Side-chain variants of an antibody Fv against a bacterial RidA family protein

The target was a bacterial RidA family protein: MPNGQVPESFADQCHAVWRNILAILNAAGMPPTNIVKLTTFLTDREQATLNGEIRREYLVDHQPAITVMVAQTLTAPWLLEIEAIAMA

The starting Fv, with VH and VL each numbered sequentially, was: VH: QVQLVQSGAEVKKPGASVKVSCKGSGYTFNFNFIHWVRQAPGQRLEWIGEILPGSRYKYYNQKFKGRVTLTVDISASTAYMELSSLRSEDTAVYYCARLTFAIGYSGFLDVWGQGTLVTVSS VL: DVVMTQSPLSLPVTPGEPASISCRSSQSLLNSNGNSWLNWYLQKPGQSPQLLIYGASNRASGVPDRFSGSGSGTDFTLKISRVEAEDVGVYYCMQVFQLPLTFGQGTKVEIK

Folding the sequences together gives this model.
């Protein structure tokens, strides 16, 4: 959600995070193919498969360097956090 | 210059489907979300959904979920909106528009297509 | 859904006079960085909507400076300092704070 509201499901939260990443890239004049590194923090290792499936919806054939790890997020109820580094 | 050019007016019978095209030019098509909005005669603008070209991401207003499909042909720089099971209340002008972001803002629809009148009548 | 309410819905104006249009949202549109995610559009007769104001107060490129936007949170105003004949049409506020995106009812500005 663009307004910072936290969706209930992991899938909905994952899509909200991706939409925010894409908004930031667009404001900087960058396509998703400018992403060179993604770091993903999951609160539950069982979400790793769904995380990867959703990421591929946005990136399709683009393959940045990717790290996924299990950690607690600072803001419950968020079930994931994603950090991206992009270069033009 | 940045343009969105839509397909021409359509007349349909109830129960049919319509597919409206929206061709972008003057910018890199996969950099911006494409939004679809409609306006029935004398009514306010109504948001249908969004699609991000070059990805599988799309999101529909729940009012239309189940009847609307958004697609993109990236090689043709063209977005499509298909609305099925048409009813008379679907008579409206359908617009595509691109979403652009300014730093610090969620965005704005800065370029609109010319609109496509879809008339549903028996 | 965020409900957007405009007033007045009809605004007859005399050329050269000011005009003011109000827009209220059912919830705050203020984001964490202090910007309100509220845009204004003008739809001239027979045309598609065109962007006038984004982020409550920023004029879009090419928009005359007689148009100004103000307000924050839930209450917003569009002002036209001196209405010209070319300003006739329907003015819409639009929130871009959350999906689905929603518009006000529109304010029809006409010369009379």
């Amino acid at each position: 959600m663009p307004n910072g509201q936290v969706p209930e499901s992991f899938a909905d939260q994952c899509h909200a995070v991706w939409r925010n990443i894409l908004a930031i890239l667009n404001a900087a004049g960058m396509p998703p193919t400018n992403i060179v590194k993604l770091t993903t923090f999951l609160t539950d290792r069982e979400q790793a498969t769904l995380n990867g499936e959703i990421r591929r919806e946005y990136l399709v054939d683009h393959q940045p360097a990717i790290t996924v790890m299990v950690a607690q997020t600072l803001t419950a109820p968020w079930l994931l956090e994603i950090e991206a580094i992009a270069m033009a | 210059q940045v343009q969105l050019v839509q397909s021409g007016a359509e007349v349909k019978k109830p129960g049919a489907s319509v597919k409206v095209s929206c061709k972008g030019s003057g910018y890199t098509f996969n950099f911006n979300f494409i939004h679809w909005v409609r306006q029935a005669p004398g009514q306010r603008l109504e948001w249908i959904g969004e699609i991000l070209p070059g990805s599988r991401y799309k999101y529909y207003n729940q009012k239309f979920k189940g009847r609307v499909t958004l697609t993109v042909d990236i090689s043709a720089s063209t977005a499509y909106m298909e609305l099925s099971s048409l009813r008379s209340e679907d008579t409206a002008v359908y617009y595509c528009a691109r979403l652009t972001f300014a730093i610090g803002y969620s965005g704005f629809l800065d370029v609109w297509g010319q609109g496509t009148l879809v008339t549903v009548s028996s | 859904d965020v409900v957007m309410t405009q007033s007045p819905l009809s605004l007859p104006v005399t050329p050269g006079e000011p005009a003011s249009i109000s827009c209220r949202s059912s919830q705050s549109l203020l984001n964490s960085n202090g910007n309100s995610w509220l845009n204004w559009y003008l739809q001239k007769p027979g045309q598609s909507p065109q962007l006038l104001i984004y982020g409550a107060s920023n004029r879009a490129s090419g928009v005359p400076d007689r148009f100004s936007g103000s307000g924050s949170g839930t209450d917003f105003t569009l002002k036209i300092s001196r209405v010209e004949a070319e300003d006739v049409g329907v003015y819409y506020c639009m929130q871009v704070f959350q999906l689905p995106l929603t518009f006000g009812q529109g304010t029809k500005v006409e010369i009379k």

All structures and outcomes were computed rather than measured, each effect coming from a comparison of predicted interfaces.

Step 1. With VH arginine 56 changed to tyrosine, the modelled complex seemed about as tightly bound as the starting design, which remained the reference. Both residues at this CDR-H2 position lay against target Glu57 and formed a backbone-to-backbone hydrogen bond with it. The tyrosine also reached target Val60, and VH Tyr57 met target His15, but VH Phe101 lost target Ala27.

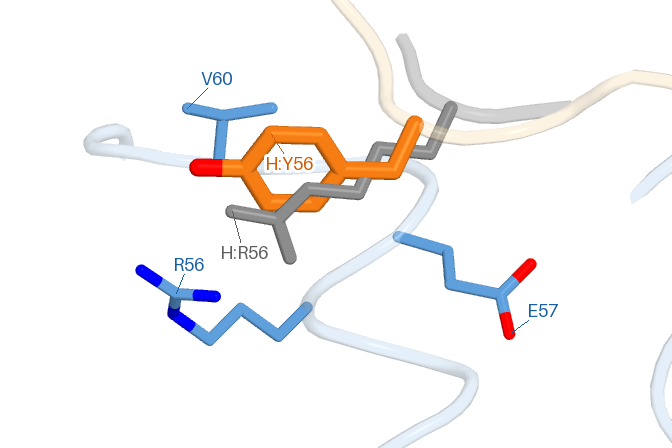
VH arginine 56 (gray) to tyrosine (orange), with target Arg56, Glu57 and Val60 in blue. The close-ups each come from a single predicted structure, whose polar contacts are dashed; the text counts only contacts that most of the models share.

Step 2. After mutation of VH arginine 56 to serine, predicted binding was tentatively reduced, and the reference stood. The variant could not be placed reliably on the target. Serine could in principle make the same backbone bond to target Glu57, so the contacts left the loss unexplained.

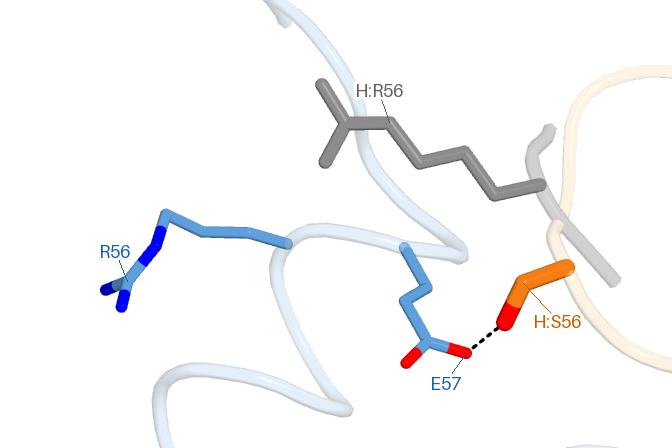
VH arginine 56 to serine, beside target Arg56 and Glu57.

Step 3. On this prediction, changing VH phenylalanine 33 to valine made binding weaker, and the mutation was dropped. The CDR-H1 ring had rested on Leu22 in a target helix, whereas the variant had no dependable binding geometry. Valine, although hydrophobic, was probably too short to fill the same space.

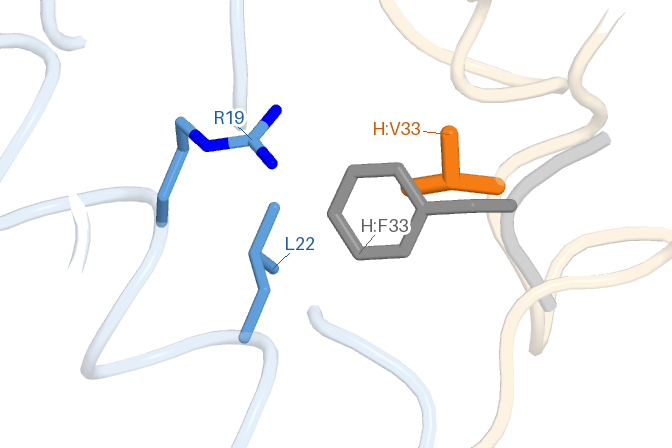
VH phenylalanine 33 to valine, beside target Arg19 and Leu22.

Step 4. Three mutations, VH serine 55 to threonine, VH isoleucine 103 to methionine and VL leucine 99 to phenylalanine, amounted to a predicted upgrade to binding and gave a new reference. VH Thr55 kept the contact with target Tyr58, while VH Met103 only grazed target Ala27, against which isoleucine had packed. In CDR-L3, VL Leu99 had scarcely reached target Arg19, but phenylalanine lay against both that residue and target Pro2. The larger ring may have helped, although no single mutation could be credited.

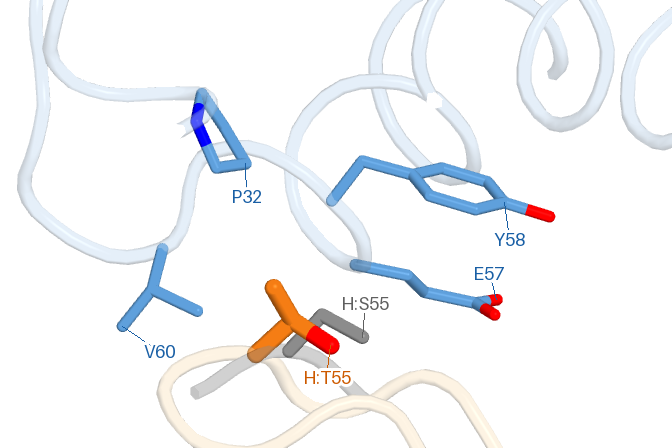
VH serine 55 to threonine, with target Pro32, Glu57, Tyr58 and Val60.

Step 5. The VH glutamate 50 to aspartate substitution sharply reduced predicted affinity and was not kept. This CDR-H2 glutamate had formed a salt bridge with target Arg19, and no reliable complex emerged without it. Aspartate retains the charge but is one methylene shorter, which suggested that the bridge depended on reach.

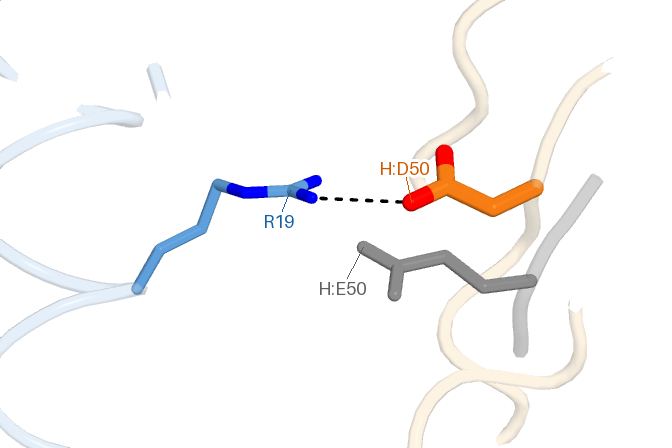
VH glutamate 50 to aspartate, beside target Arg19.

Step 6. Under mutation of VH glutamate 50 to tryptophan, predicted binding was severely impaired, leaving the reference unchanged. The position of the Fv became uncertain. A bulky, neutral indole cannot form a salt bridge with target Arg19, and it may also have crowded the site.

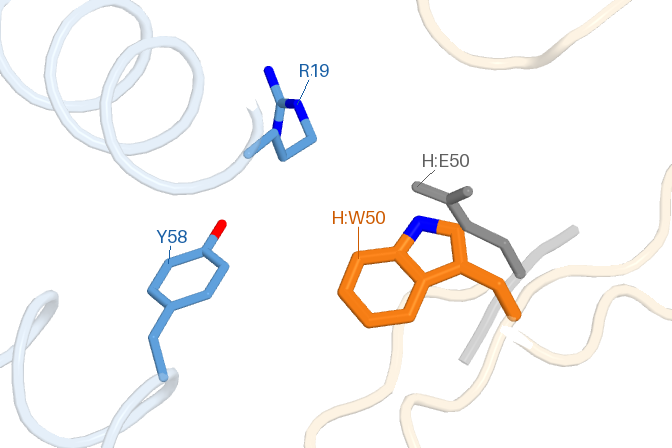
VH glutamate 50 to tryptophan, beside target Arg19 and Tyr58.

Step 7. With VH phenylalanine 33 changed to proline, VH arginine 56 to leucine and VH phenylalanine 101 to leucine, the modelled complex seemed far more loosely bound, and all three were set aside. In the reference, VH Phe33 had covered target Arg19 and Leu22, VH Arg56 had met target Glu57, and VH Phe101 in CDR-H3 had spanned target Ala23, Asn26 and Ala27. The variant gave no trustworthy arrangement. Loss of the VH Phe33 ring was a plausible contributor, given step 3, but the effects could not be separated.

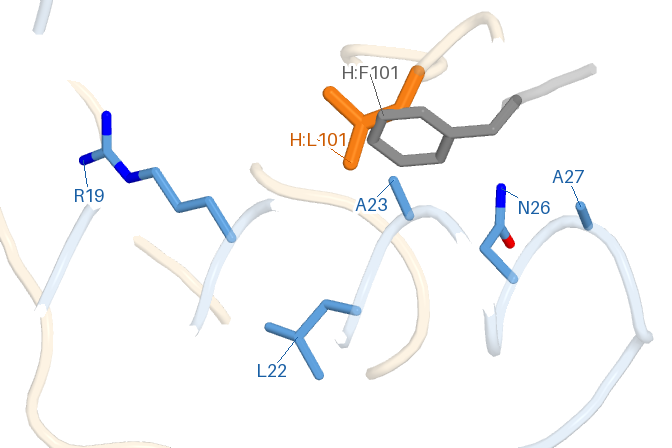
VH phenylalanine 101 to leucine, with target Arg19, Leu22, Ala23, Asn26 and Ala27.

Step 8. After VH arginine 56 to serine was repeated on the current reference, predicted binding was tentatively improved, and the mutation was carried forward. Serine preserved both the backbone bond and the packing with target Glu57. Elsewhere, VH Phe31 gained target Pro32 and Thr33, and VH Asn32 replaced it as a hydrogen-bond partner of target Asn26. The contrast with step 2 implied that the effect of serine depended on the mutations of step 4.

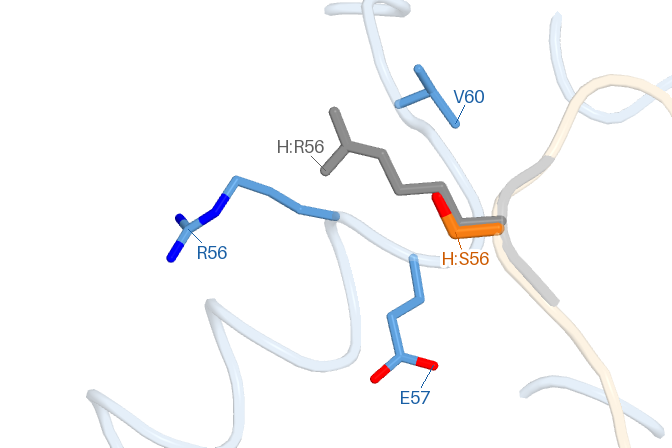
VH arginine 56 to serine, with target Arg56, Glu57 and Val60.

Step 9. On this prediction, returning VH methionine 103 to isoleucine made little difference to binding, so methionine stayed. Either hydrophobic side chain at this CDR-H3 position rested on target Ala27. CDR-H2 gained contacts with target Glu57 and Tyr58 while CDR-H1 lost others with target Leu22, Pro31 and Thr33, perhaps an even exchange.

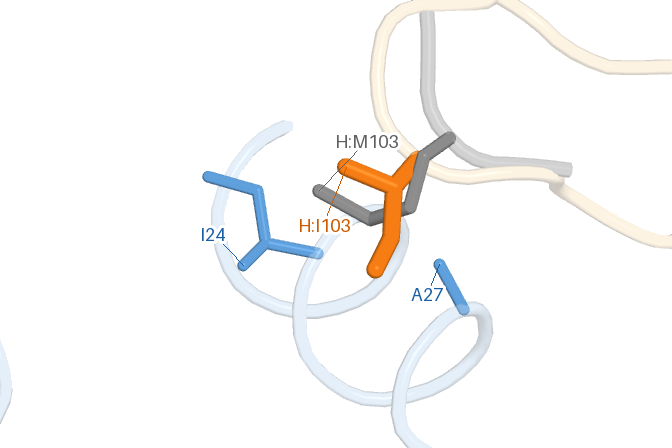
VH methionine 103 to isoleucine, beside target Ile24 and Ala27.

Step 10. Together, VH glycine 54 to arginine, VH serine 56 to proline and VH leucine 99 to aspartate were a large predicted downgrade to binding and were discarded. VH Gly54 and VH Leu99 had only brushed target Val60 and Arg19, respectively, while VH Ser56 had bonded to the backbone of target Glu57. With no reliable placement of the variant, the cause remained open. Adding proline or losing glycine could have distorted CDR-H2, and aspartate may have buried a charge.

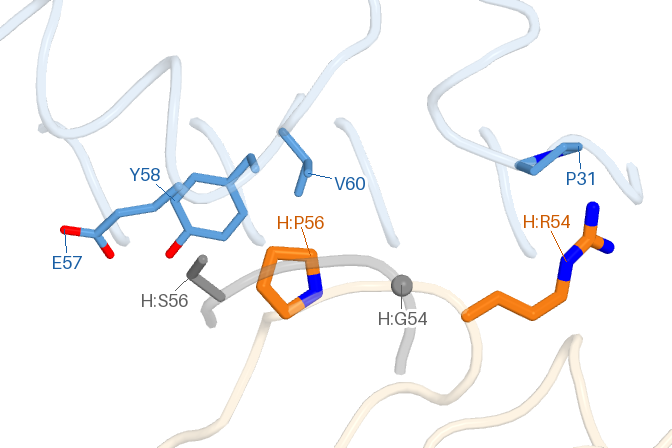
VH serine 56 to proline and VH glycine 54 to arginine, with target Pro31, Glu57, Tyr58 and Val60.

Step 11. The combined mutations VH glutamate 50 to tyrosine, VH tyrosine 57 to asparagine and VH phenylalanine 101 to histidine greatly reduced predicted affinity, and the reference stood. They removed the charge paired with target Arg19, the ring against target Tyr58 and the nonpolar cover over target Ala23 and Ala27. No convincing binding mode remained. Judging from steps 5 and 6, losing the glutamate might have sufficed, although it was not isolated here.

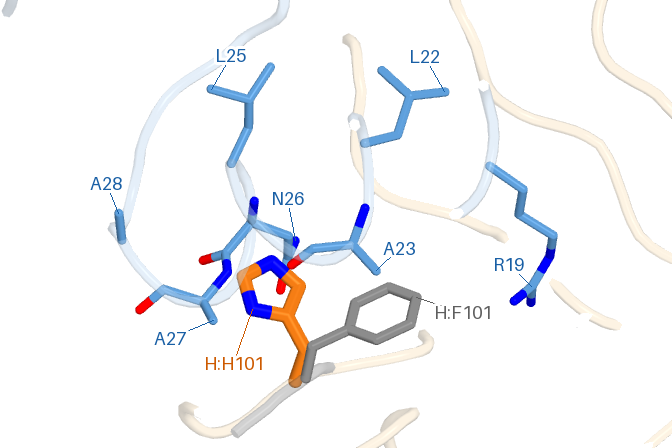
VH phenylalanine 101 to histidine, with the variant superimposed on the reference pose near target Arg19, Leu22, Ala23, Asn26 and Ala27.

Step 12. Under mutation of VL phenylalanine 97 to leucine, predicted binding was essentially preserved, and the reference kept phenylalanine. Leucine in CDR-L3 maintained the packing and backbone-to-backbone bond with target Asn3, although a second hydrogen bond to that residue and some CDR-H1 contacts disappeared. An aromatic ring appeared dispensable in this setting.

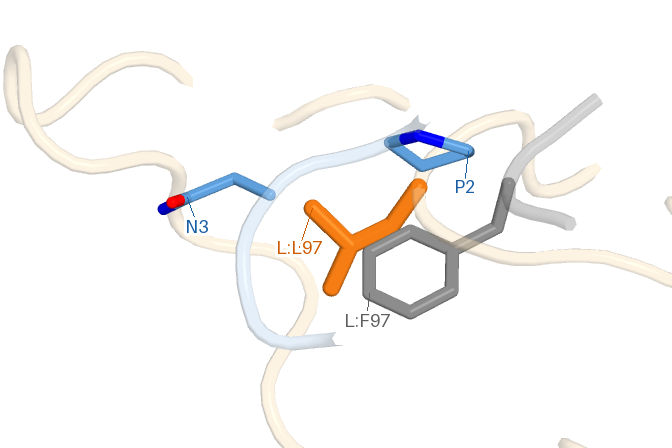
VL phenylalanine 97 to leucine, beside target Pro2 and Asn3.

Step 13. With VH phenylalanine 101 changed to leucine on its own, the modelled complex seemed more tightly bound and became the reference. Leucine gave up target Asn26 and Ala27, kept Ala23 and gained Leu22, suggesting that a smaller, branched side chain fitted this helix better. VH Leu52 moved from target Leu22 to Tyr58, VH Tyr57 reached target His15, and VH Met103 reached target Ile24. These gains apparently outweighed the loss of hydrogen bonds to target Asn26 and of VH Ser56 packing against target Glu57.

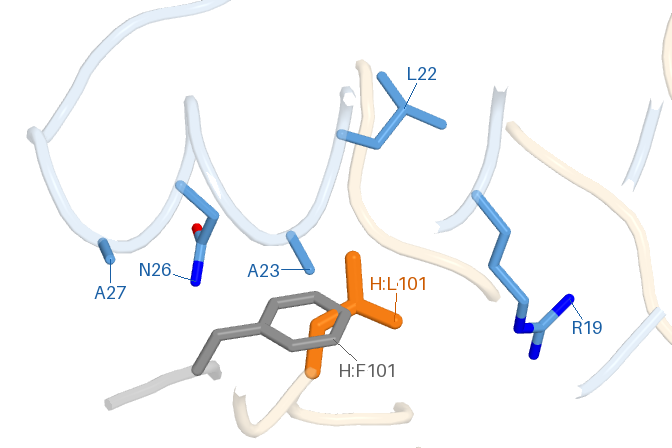
VH phenylalanine 101 to leucine, alongside target Arg19, Leu22, Ala23, Asn26 and Ala27.

Step 14. After reversion of VH threonine 55 to serine, predicted binding appeared greatly reduced, so threonine was retained. Both residues touched target Tyr58, and the contacts did not explain so large a difference. The extra methyl group of threonine may have tightened the fit or steadied the loop.

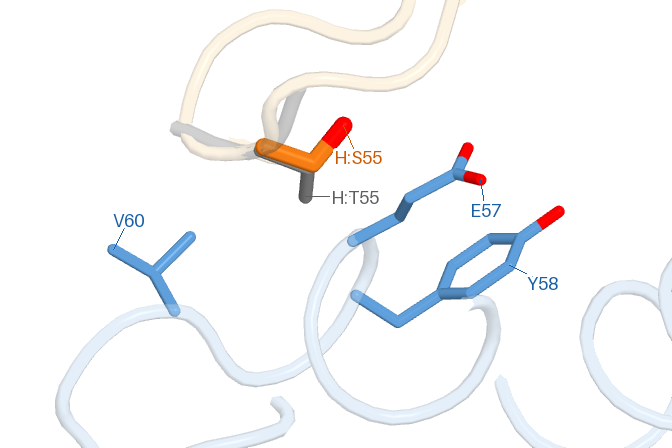
VH threonine 55 to serine, with target Glu57, Tyr58 and Val60.

Step 15. On this prediction, changing VL tryptophan 37 to tyrosine made binding weaker, and tryptophan stayed. The CDR-L1 indole had lain across Asn3 and Gly4 in the target's N-terminal loop, whereas tyrosine reached only Gly4. A single ring probably offered too little surface to cover both.

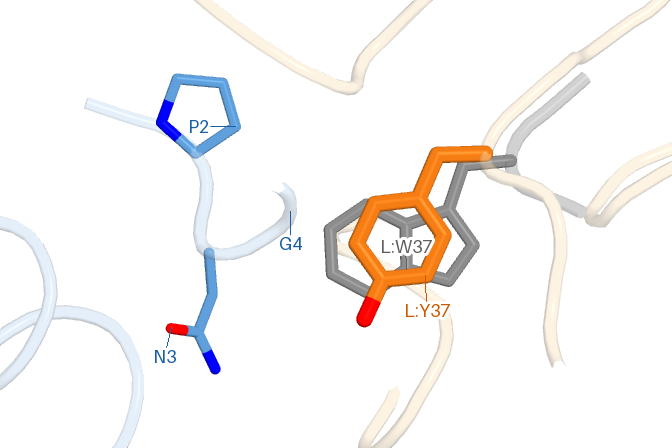
VL tryptophan 37 to tyrosine, with target Pro2, Asn3 and Gly4.

Step 16. Taken together, VH histidine 35 to isoleucine, VL phenylalanine 97 to threonine and VL phenylalanine 99 to isoleucine were a steep predicted downgrade to binding, and none was kept. VH residue 35 lost its marginal contact with target Arg19, and VL residue 97 lost target Gly4 and Gln5. VL residue 99 left target Met1 and Pro2 and only skimmed Arg19. The Fv shifted, and VL Trp37 parted from target Asn3 and Gly4, suggesting that the contacts along this loop depended on one another.

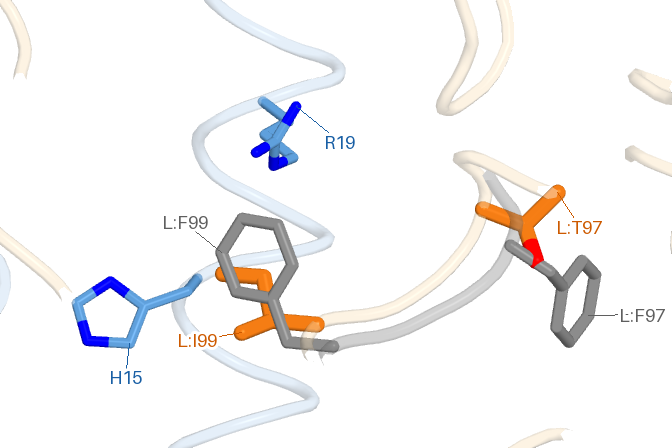
VL phenylalanine 99 to isoleucine and VL phenylalanine 97 to threonine, with the reference Fv superimposed on the variant's pose near target His15 and Arg19.

Step 17. The VH methionine 103 to isoleucine substitution, now made alongside VH Leu101, enhanced predicted affinity and was adopted. Both side chains lay against target Ala23, Ile24 and Ala27, so the contacts alone did not account for the gain. Since the same mutation was neutral in step 9, the more rigid isoleucine may have become advantageous only once leucine had altered the fit of CDR-H3.

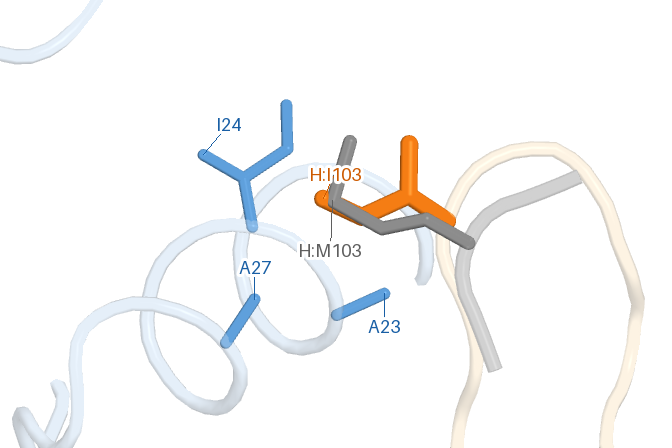
VH methionine 103 to isoleucine, with target Ala23, Ile24 and Ala27.

The best design overall was that of step 17: VH: QVQLVQSGAEVKKPGASVKVSCKGSGYTFNFNFIHWVRQAPGQRLEWIGEILPGTSYKYYNQKFKGRVTLTVDISASTAYMELSSLRSEDTAVYYCARLTLAIGYSGFLDVWGQGTLVTVSS VL: DVVMTQSPLSLPVTPGEPASISCRSSQSLLNSNGNSWLNWYLQKPGQSPQLLIYGASNRASGVPDRFSGSGSGTDFTLKISRVEAEDVGVYYCMQVFQFPLTFGQGTKVEIK

It differed from the start by VH Thr55, VH Ser56, VH Leu101 and VL Phe99. Its predicted binding ranked far above that of the starting Fv, with moderate confidence in the modelled interface.

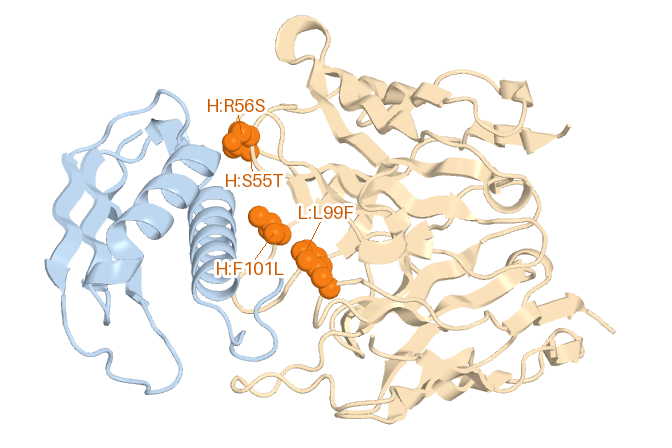
The final complex, with the target pale blue, the Fv pale orange and side chains that differ from the start as orange spheres.

Against this target, the predictions favored one salt bridge surrounded by largely hydrophobic packing. VH Glu50 supplied the charge and reach for target Arg19. The helix bearing that arginine was best matched by an aromatic ring at VH 33 and branched aliphatic residues at VH 101 and 103. Around target Glu57 and Tyr58, the preferred CDR-H2 carried Thr55 and, in the later background, Ser56 with its backbone hydrogen bond. The target's N-terminal loop was best covered by the broad rings of VL Trp37 and Phe99, with phenylalanine or, where tested, leucine at VL 97.

The predictions disfavored replacing VH Glu50, even with aspartate, and shrinking VH Phe33, VH Thr55 or VL Trp37. Combinations that put proline into contact loops or polar residues at hydrophobic positions also fared poorly. Preferences at VH 56 and 103 changed with the rest of the sequence, so they were best judged afresh in each background.